# Nanobody substitutions against an acylphosphatase

A tryptophan on a loop of the target, an acylphosphatase from Candidatus Cloacimonadota, nestles among the alanines and phenylalanines of a nanobody binder. Nearby, the binder's CDR3 loop pairs with a target strand. All structures here are model-generated, and the effects on binding are predicted by scoring them, not measured.

Target sequence: MPTWELYANGRVQGVGFRYYVWKIASELGIKGYVQNQWDGTVKIVAQAEEHTLQTFQQIVSQGTKYAKVKELQIYKLDSVEKYNDFEIR

Starting nanobody: QVQLVESGGGLVQAGGSLRLSCAASGLTLSTYNVAWFRRAPGKEREFVAAIRWDGDTTYYADSVKGRFTISRDHAKNTVSLQMNSLRPEDTAVYYCAAAPRVGAFTINTGKRETYWGQGTRVTVSA

Backbone model:
């Protein structure tokens, strides 16, 4: 199962962005987690088929009225643990 | 090869000051987000302070706000932590960490590399 590690930069902490990501992931059946990082970015681990992950990153990049994603970097991971749900960490 | 080396630790009485330095070789810190973490004996590593790659934004743990100041020296390729009004609970090994800036949209293989130094010991006596 493909797994991507995404790093969102912009106005993404303290603005409801992790909840937004969680909602999209839940609607798309994506497993993994979303977590604020010490450098002001938000880390997203997303496990799903690659086509679903492409849709996910496009929607995540749109942000919300308050959450503005200025940059997004994606790392395609090789071998990873299987996730059974999507968590806010 | 990348190295981060912390210095400036030592023994100090409560209320005193120390200045830690993180020097880098094999990378240019001006393009990295840099942070200080600390680990007291038997405790988990905890965040202390961070400075973003552009130098405009700093973050501090609540326990150190107003006492510690993180700063960057581009010419020396270093990041420093000025620690004032030290308390015994600040006793720990202090680590420097560097993570690359998140720039324009890219898709990469592998994983995002965070580099860590070896640590410098700070002991604050009552």
């Amino acid at each position: 199962m493909p797994t991507w590690e995404l790093y969102a930069n912009g106005r993404v902490q303290g603005v409801g962005f992790r909840y937004y990501v969680w909602k999209i992931a839940s609607e798309l059946g994506i497993k993994g987690y979303v977590q604020n990082q010490w450098d002001g970015t938000v880390k997203i681990v997303a496990q799903a088929e690659e086509h679903t992950l492409q849709t996910f990153q496009q929607i995540v990049s749109q942000g919300t009225k308050y959450a503005k994603v200025k940059e997004l970097q994606i790392y395609k991971l090789d071998s990873v643990e299987k996730y059974n749900d999507f968590e806010i960490r | 090869q990348v190295q981060l080396v912390e210095s400036g630790g030592g023994l100090v009485q409560a209320g005193g000051s120390l200045r830690l330095s993180c020097a880098a070789s094999g990378l240019t810190l001006s393009t990295y987000n840099v942070a200080w973490f600390r680990r007291a004996p038997g405790k988990e590593r905890e965040f202390v302070a961070a400075i973003r790659w552009d130098g405009d934004t700093t973050y501090y743990a609540d326990s150190v706000k107003g006492r510690f100041t993180i700063s960057r020296d581009h010419a020396k390729n270093t990041v420093s932590l000025q620690m004032n009004s030290l308390r015994p609970e600040d006793t720990a090994v202090y680590y420097c960490a560097a993570a690359p800036r998140v720039g324009a949209f890219t898709i990469n293989t592998g994983k995002r590399e965070t580099y860590w130094g070896q640590g410098t010991r700070v002991t604050v006596s009552a």

Numbering is sequential along each chain and follows no antibody scheme. Every substitution is made in the working design, the best binder so far.

## Design 1: I107V and R112S

In CDR3, binder Ile107 rests on target Ile74 and Lys76, while binder Arg112 lies against target Tyr7 and Tyr75 and forms a salt bridge with Asp39. What happens when both are shortened?

Prediction: The pair scores far below the start, which remains the working design. No reliable pose emerges. Losing the arginine's contacts is a plausible cause, although the two substitutions are not separated here.

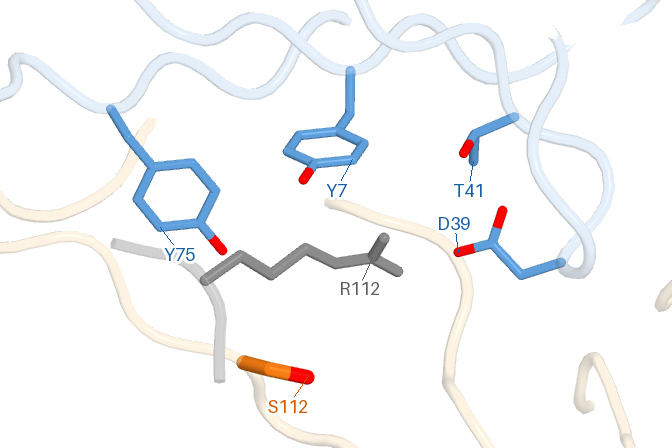
R112S beside target Tyr7, Asp39, Thr41 and Tyr75, with the old side chain gray, the new one orange and target residues blue. These views use one predicted model apiece and draw its polar contacts as dashes; only those that persist from model to model count as bonds in the text.

## Design 2: A104V

Binder Ala104, in CDR3, only grazes target Glu71, Leu72 and Gln73. How does a larger, branched side chain fare?

Prediction: Valine is predicted to weaken binding, so alanine stays. The variant cannot be placed with confidence, but branching may crowd the loop where it approaches the target strand.

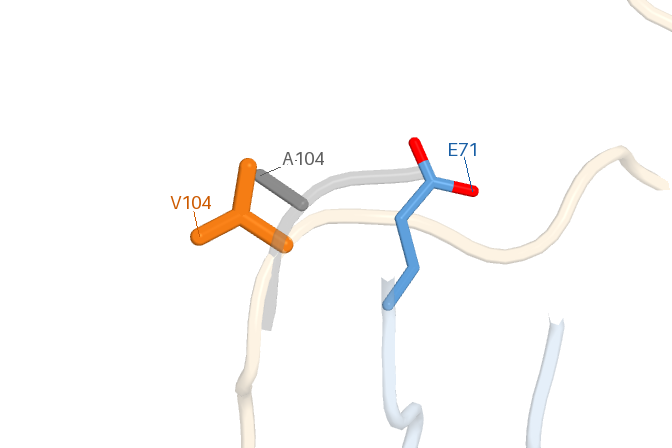
A104V beside target Glu71.

## Design 3: T109M and G110Q

Binder Thr109 and Gly110, in CDR3, both brush target Tyr75 and Lys76, and the glycine also skims Leu77. What do longer side chains do here?

Prediction: The result is a predicted loss, and neither is kept. The new contacts are uncertain. Added bulk or the loss of glycine's backbone freedom could be responsible.

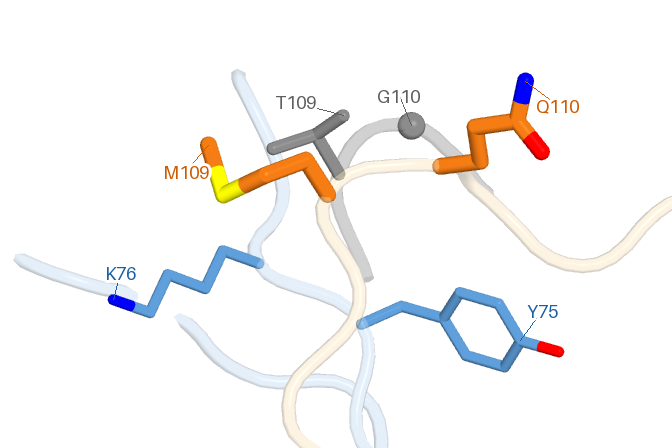
T109M and G110Q near target Tyr75 and Lys76.

## Design 4: V102Y

Binder Val102, in CDR3, sits among target Tyr7, Asn9, Thr41, Glu71 and Gln73. What is the effect of an aromatic ring?

Prediction: Tyrosine is inferior by the score and is dropped. Its pose is unresolved, though the ring may be too large for the space valine occupies on these strands.

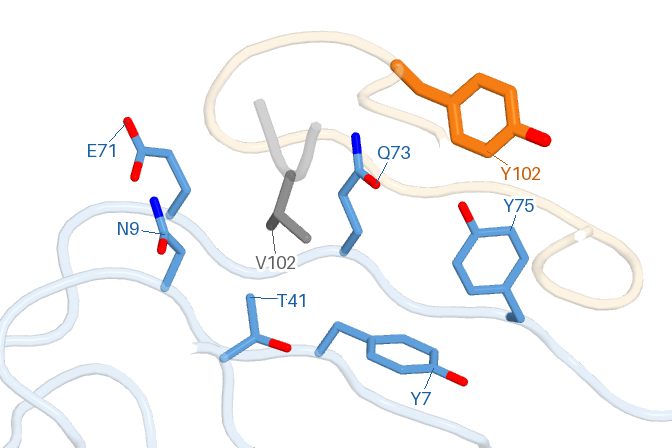
V102Y laid onto the earlier design's pose, among target Tyr7, Asn9, Thr41, Glu71, Gln73 and Tyr75.

## Design 5: N33F and R101I

Binder Asn33, in CDR1, contacts target Trp38 and hydrogen-bonds to Asp39. Binder Arg101, in CDR3, just reaches target Gln73. What if both become hydrophobic?

Prediction: The predicted effect is negative, and the working design is unchanged. No dependable complex is modelled. Phenylalanine might crowd the target loop, but the isoleucine could also contribute.

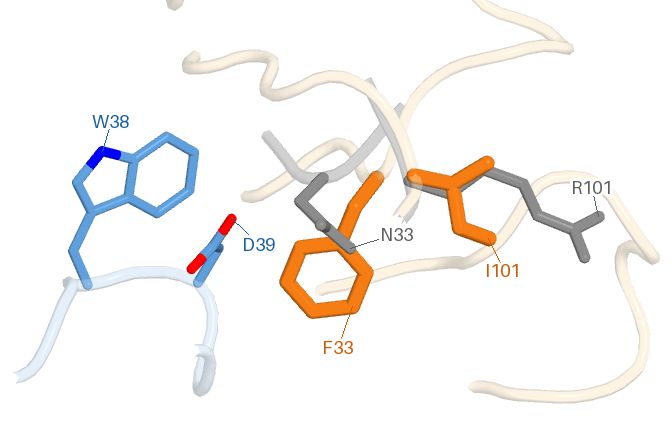
The N33F and R101I variant near target Trp38 and Asp39.

## Design 6: R112L

Binder Arg112 touches target Tyr7 and Tyr75 while pairing its charge with Asp39. How does leucine compare?

Prediction: Leucine brings a large predicted loss and is set aside. Although its pose is uncertain, it cannot form a salt bridge. With nothing else changed, this suggests that a hydrophobic chain cannot replace arginine's charge and reach.

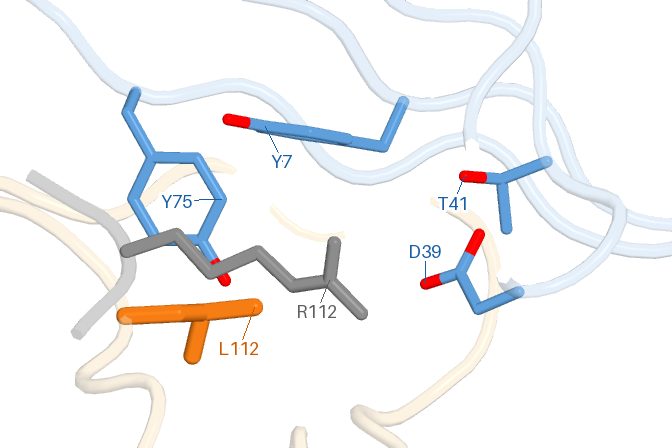
R112L beside target Tyr7, Asp39, Thr41 and Tyr75.

## Design 7: V102A

Binder Val102 covers the target patch around Tyr7, Asn9 and Thr41. What follows from trimming it to a methyl group?

Prediction: Alanine scores below valine, which stays. There is no trustworthy pose to inspect. Since tyrosine also loses, the position seems to suit a medium-sized side chain that fills the space without crowding it.

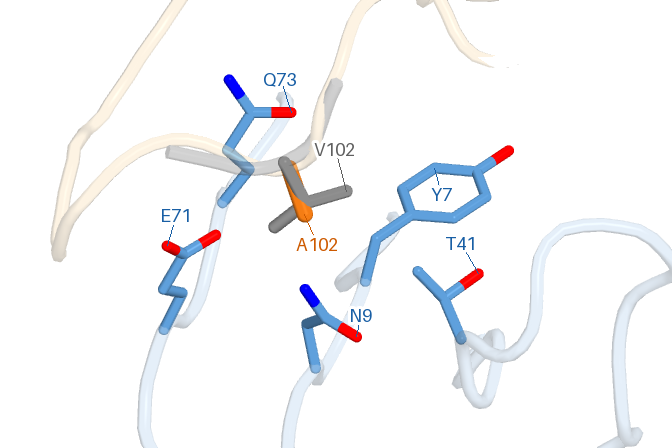
V102A among target Tyr7, Asn9, Thr41, Glu71 and Gln73.

## Design 8: N108K

Binder Asn108, in CDR3, pairs backbone to backbone with target Ile74 and Lys76. Its side chain also hydrogen-bonds to the Ile74 backbone and lies against Tyr75. What does lysine change?

Prediction: Lysine is predicted to strengthen binding, and N108K enters the working design. It gives up the side-chain hydrogen bond but keeps its backbone pairing and lies across both Gln73 and Tyr75. This broader packing by a longer chain may explain the gain. Elsewhere, binder Gly110 gains a backbone bond to target Lys76 and binder Tyr59 meets target Asp39, while binder Thr106 loses its backbone bond to target Leu72.

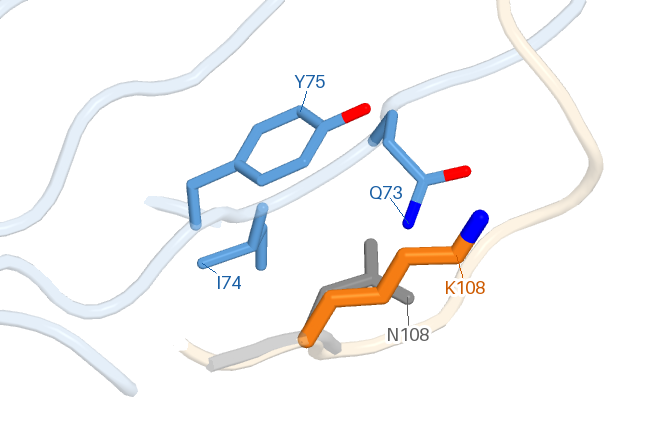
N108K beside target Gln73, Ile74 and Tyr75.

## Design 9: N33A

Binder Asn33 sits against target Trp38 and Asp39, hydrogen-bonding to the latter. What happens when its amide is removed?

Prediction: Alanine is far superior by the score, and N33A joins N108K in the working design. It still touches Trp38 and Asp39, although the hydrogen bond is gone, as is binder Tyr59's contact with Asp39. The contacts alone do not explain the gain. Perhaps a small side chain lets the target loop settle more comfortably.

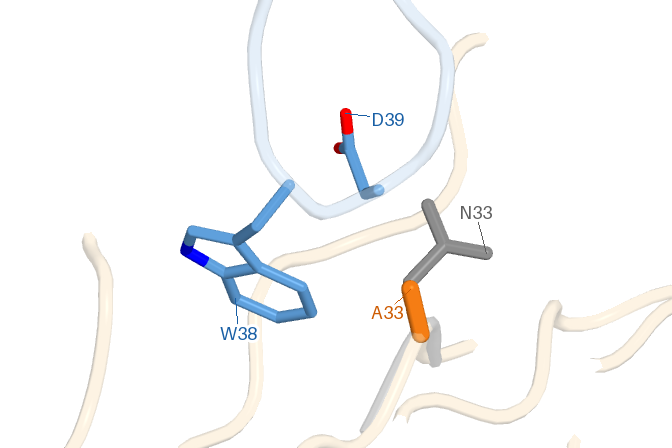
N33A beside target Trp38 and Asp39.

## Design 10: R52E

Binder Arg52, in CDR2, hydrogen-bonds to target Asn9 and the backbone of Asp39. What does reversing its charge do?

Prediction: The predicted effect is strongly negative, so arginine is retained. The variant has no reliable pose. Glutamate cannot donate hydrogen bonds as arginine does, and Asp39 may repel it.

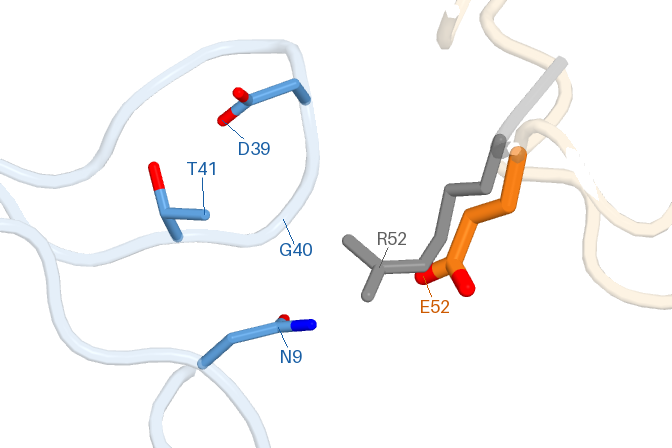
R52E near target Asn9, Asp39, Gly40 and Thr41.

## Design 11: A99K

Binder Ala99, in CDR3, helps enclose target Trp38. How does a long, positively charged side chain fare?

Prediction: The score is essentially unchanged, and lysine is not adopted. It contacts target Trp38 and Asp39 and hydrogen-bonds to Gln37, while binder Arg52 gains packing against Asp39. However, binder Lys108 leaves target Gln73, and binder Gly110 loses its backbone bond to target Lys76. These changes may cancel.

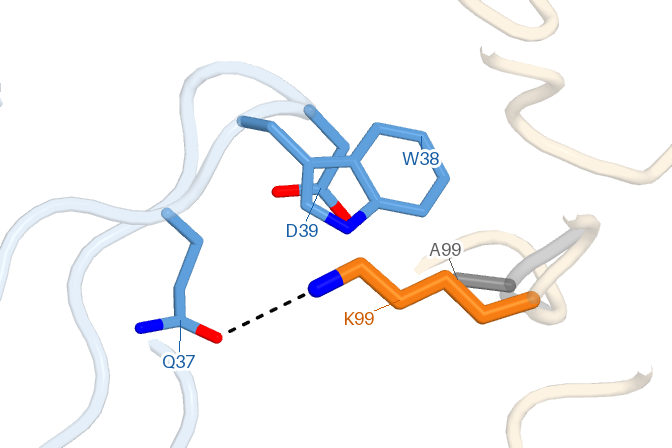
A99K beside target Gln37, Trp38 and Asp39.

## Design 12: W53P

Binder Trp53, in CDR2, makes only glancing contact with target Asn9, Asp39 and Thr41. What is the effect of proline?

Prediction: Proline scores far below the working design and is discarded. It makes no consistent target contact. Binder Arg52 loses its bond to target Asn9, and binder Ala50 and Tyr59 part from target Trp38 and Gly40, respectively. Proline probably distorts CDR2, outweighing Arg52's new packing against target Asp39 and Gly40 and a new salt bridge from binder Arg101 to target Glu71.

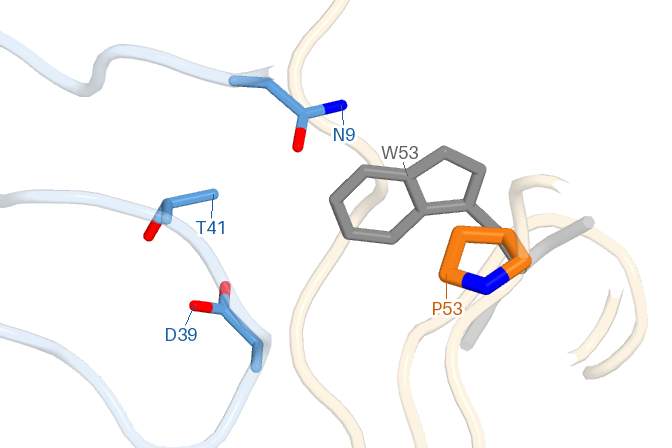
W53P near target Asn9, Asp39 and Thr41.

## Design 13: I107F

Binder Ile107 leans on target Ile74 and Lys76. How does a larger hydrophobic residue compare?

Prediction: The two score about level, and isoleucine stays. Phenylalanine keeps those contacts and reaches target Trp4, but binder Lys108 and Gly110 lose their backbone bonds to target Lys76. The extra packing may come at the expense of strand pairing.

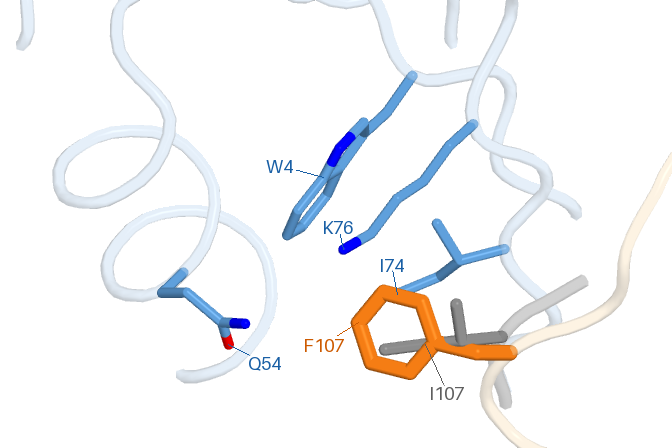
I107F among target Trp4, Gln54, Ile74 and Lys76.

## Design 14: F105Y

Binder Phe105, in CDR3, contacts target Gln57, Leu72 and Ile74 in the starting model but only skims Leu72 in the working design. What does adding a hydroxyl do?

Prediction: The predicted effect is neutral, and tyrosine is not kept. It finds no steady contact with the target, so exchanging one loosely engaged ring for another probably matters little.

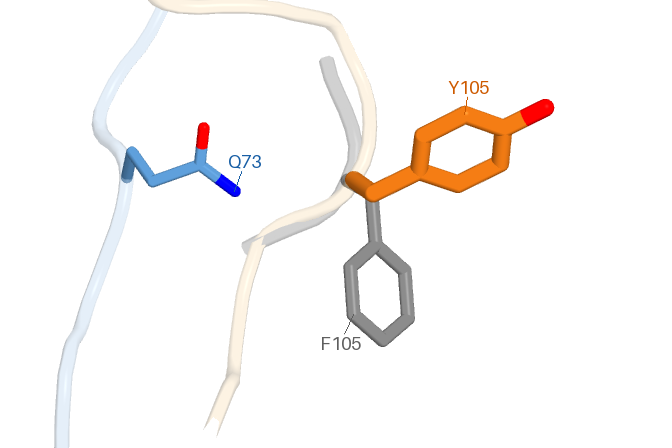
F105Y near target Gln73.

## Design 15: G103H and R112W

Binder Gly103, in CDR3, lightly touches target Glu71, Leu72 and Gln73, while binder Arg112 spans target Tyr7, Tyr75 and Asp39. What if both become aromatic?

Prediction: The pair is far inferior by the score and is not carried forward. Its pose is unresolved. The loss fits the other variants lacking the Arg112 salt bridge, though histidine may add its own penalty.

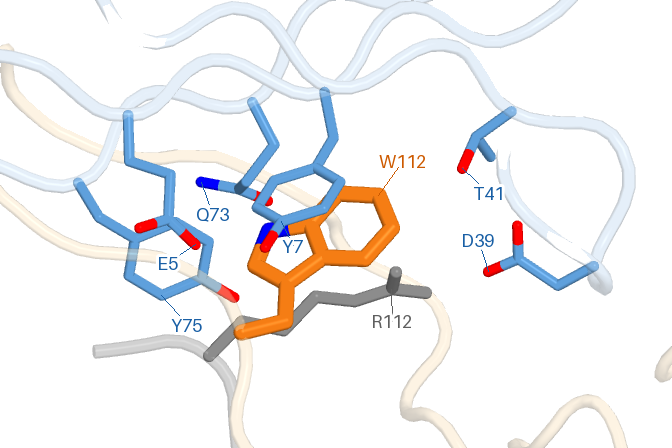
R112W laid onto the earlier design's pose, among target Glu5, Tyr7, Asp39, Thr41, Gln73 and Tyr75.

## Design 16: A99R and F105T

Binder Ala99 touches target Trp38, and binder Phe105 grazes target Leu72. What happens when the first grows and the second shrinks?

Prediction: Together they give a predicted gain, and both enter the working design. Arg99 contacts target Trp38 and Asp39 and hydrogen-bonds to Gln37. Thr105 rests on target Leu72 and hydrogen-bonds to its backbone. Binder Val102 gains a bond from its backbone to target Asn9 but leaves Tyr7, and binder Gly110 loses its backbone bond to target Lys76. The new polar contacts may help, but neither substitution is tested alone, and lysine at position 99 makes similar contacts without a gain.

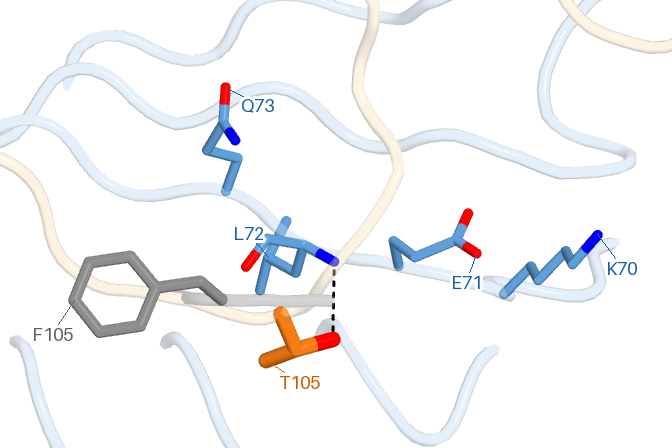
F105T beside target Lys70, Glu71, Leu72 and Gln73.

## What the predictions favor

Design 16 is the best overall. It carries N33A, A99R, F105T and N108K, scores far above the start and has a confidently predicted interface.

Final nanobody: QVQLVESGGGLVQAGGSLRLSCAASGLTLSTYAVAWFRRAPGKEREFVAAIRWDGDTTYYADSVKGRFTISRDHAKNTVSLQMNSLRPEDTAVYYCAARPRVGATTIKTGKRETYWGQGTRVTVSA

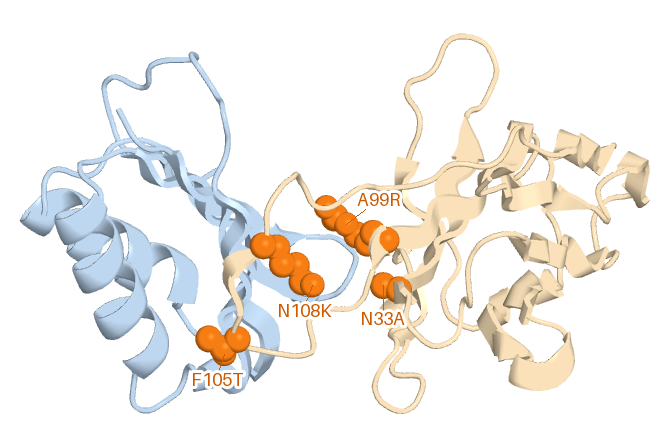
The final complex, with the target pale blue, the binder pale orange and side chains that differ from the start as orange spheres.

Around target Trp38, the predictions favor a pocket of small and aromatic binder residues: Ala33, Ala35, Ala50, Phe37 and Phe47. Of these, only position 33 is varied, and alanine is much preferred to asparagine. Near target Asp39, they favor arginines at binder positions 52 and 112, the first donating hydrogen bonds and the second forming a salt bridge while lying against target Tyr7 and Tyr75.

Along the target strand from Leu72 to Lys76, they favor backbone pairing through binder positions 106 and 108, with a hydrophobic residue at 107 and lysine at 108. Medium-sized valine suits binder position 102, while Arg99 and Thr105 are supported only as a pair.

The predictions disfavor replacing binder Arg112, reversing the charge at 52, placing proline at 53, swapping Val102 for alanine or tyrosine, and adding bulk at 104 or at 109 and 110 together.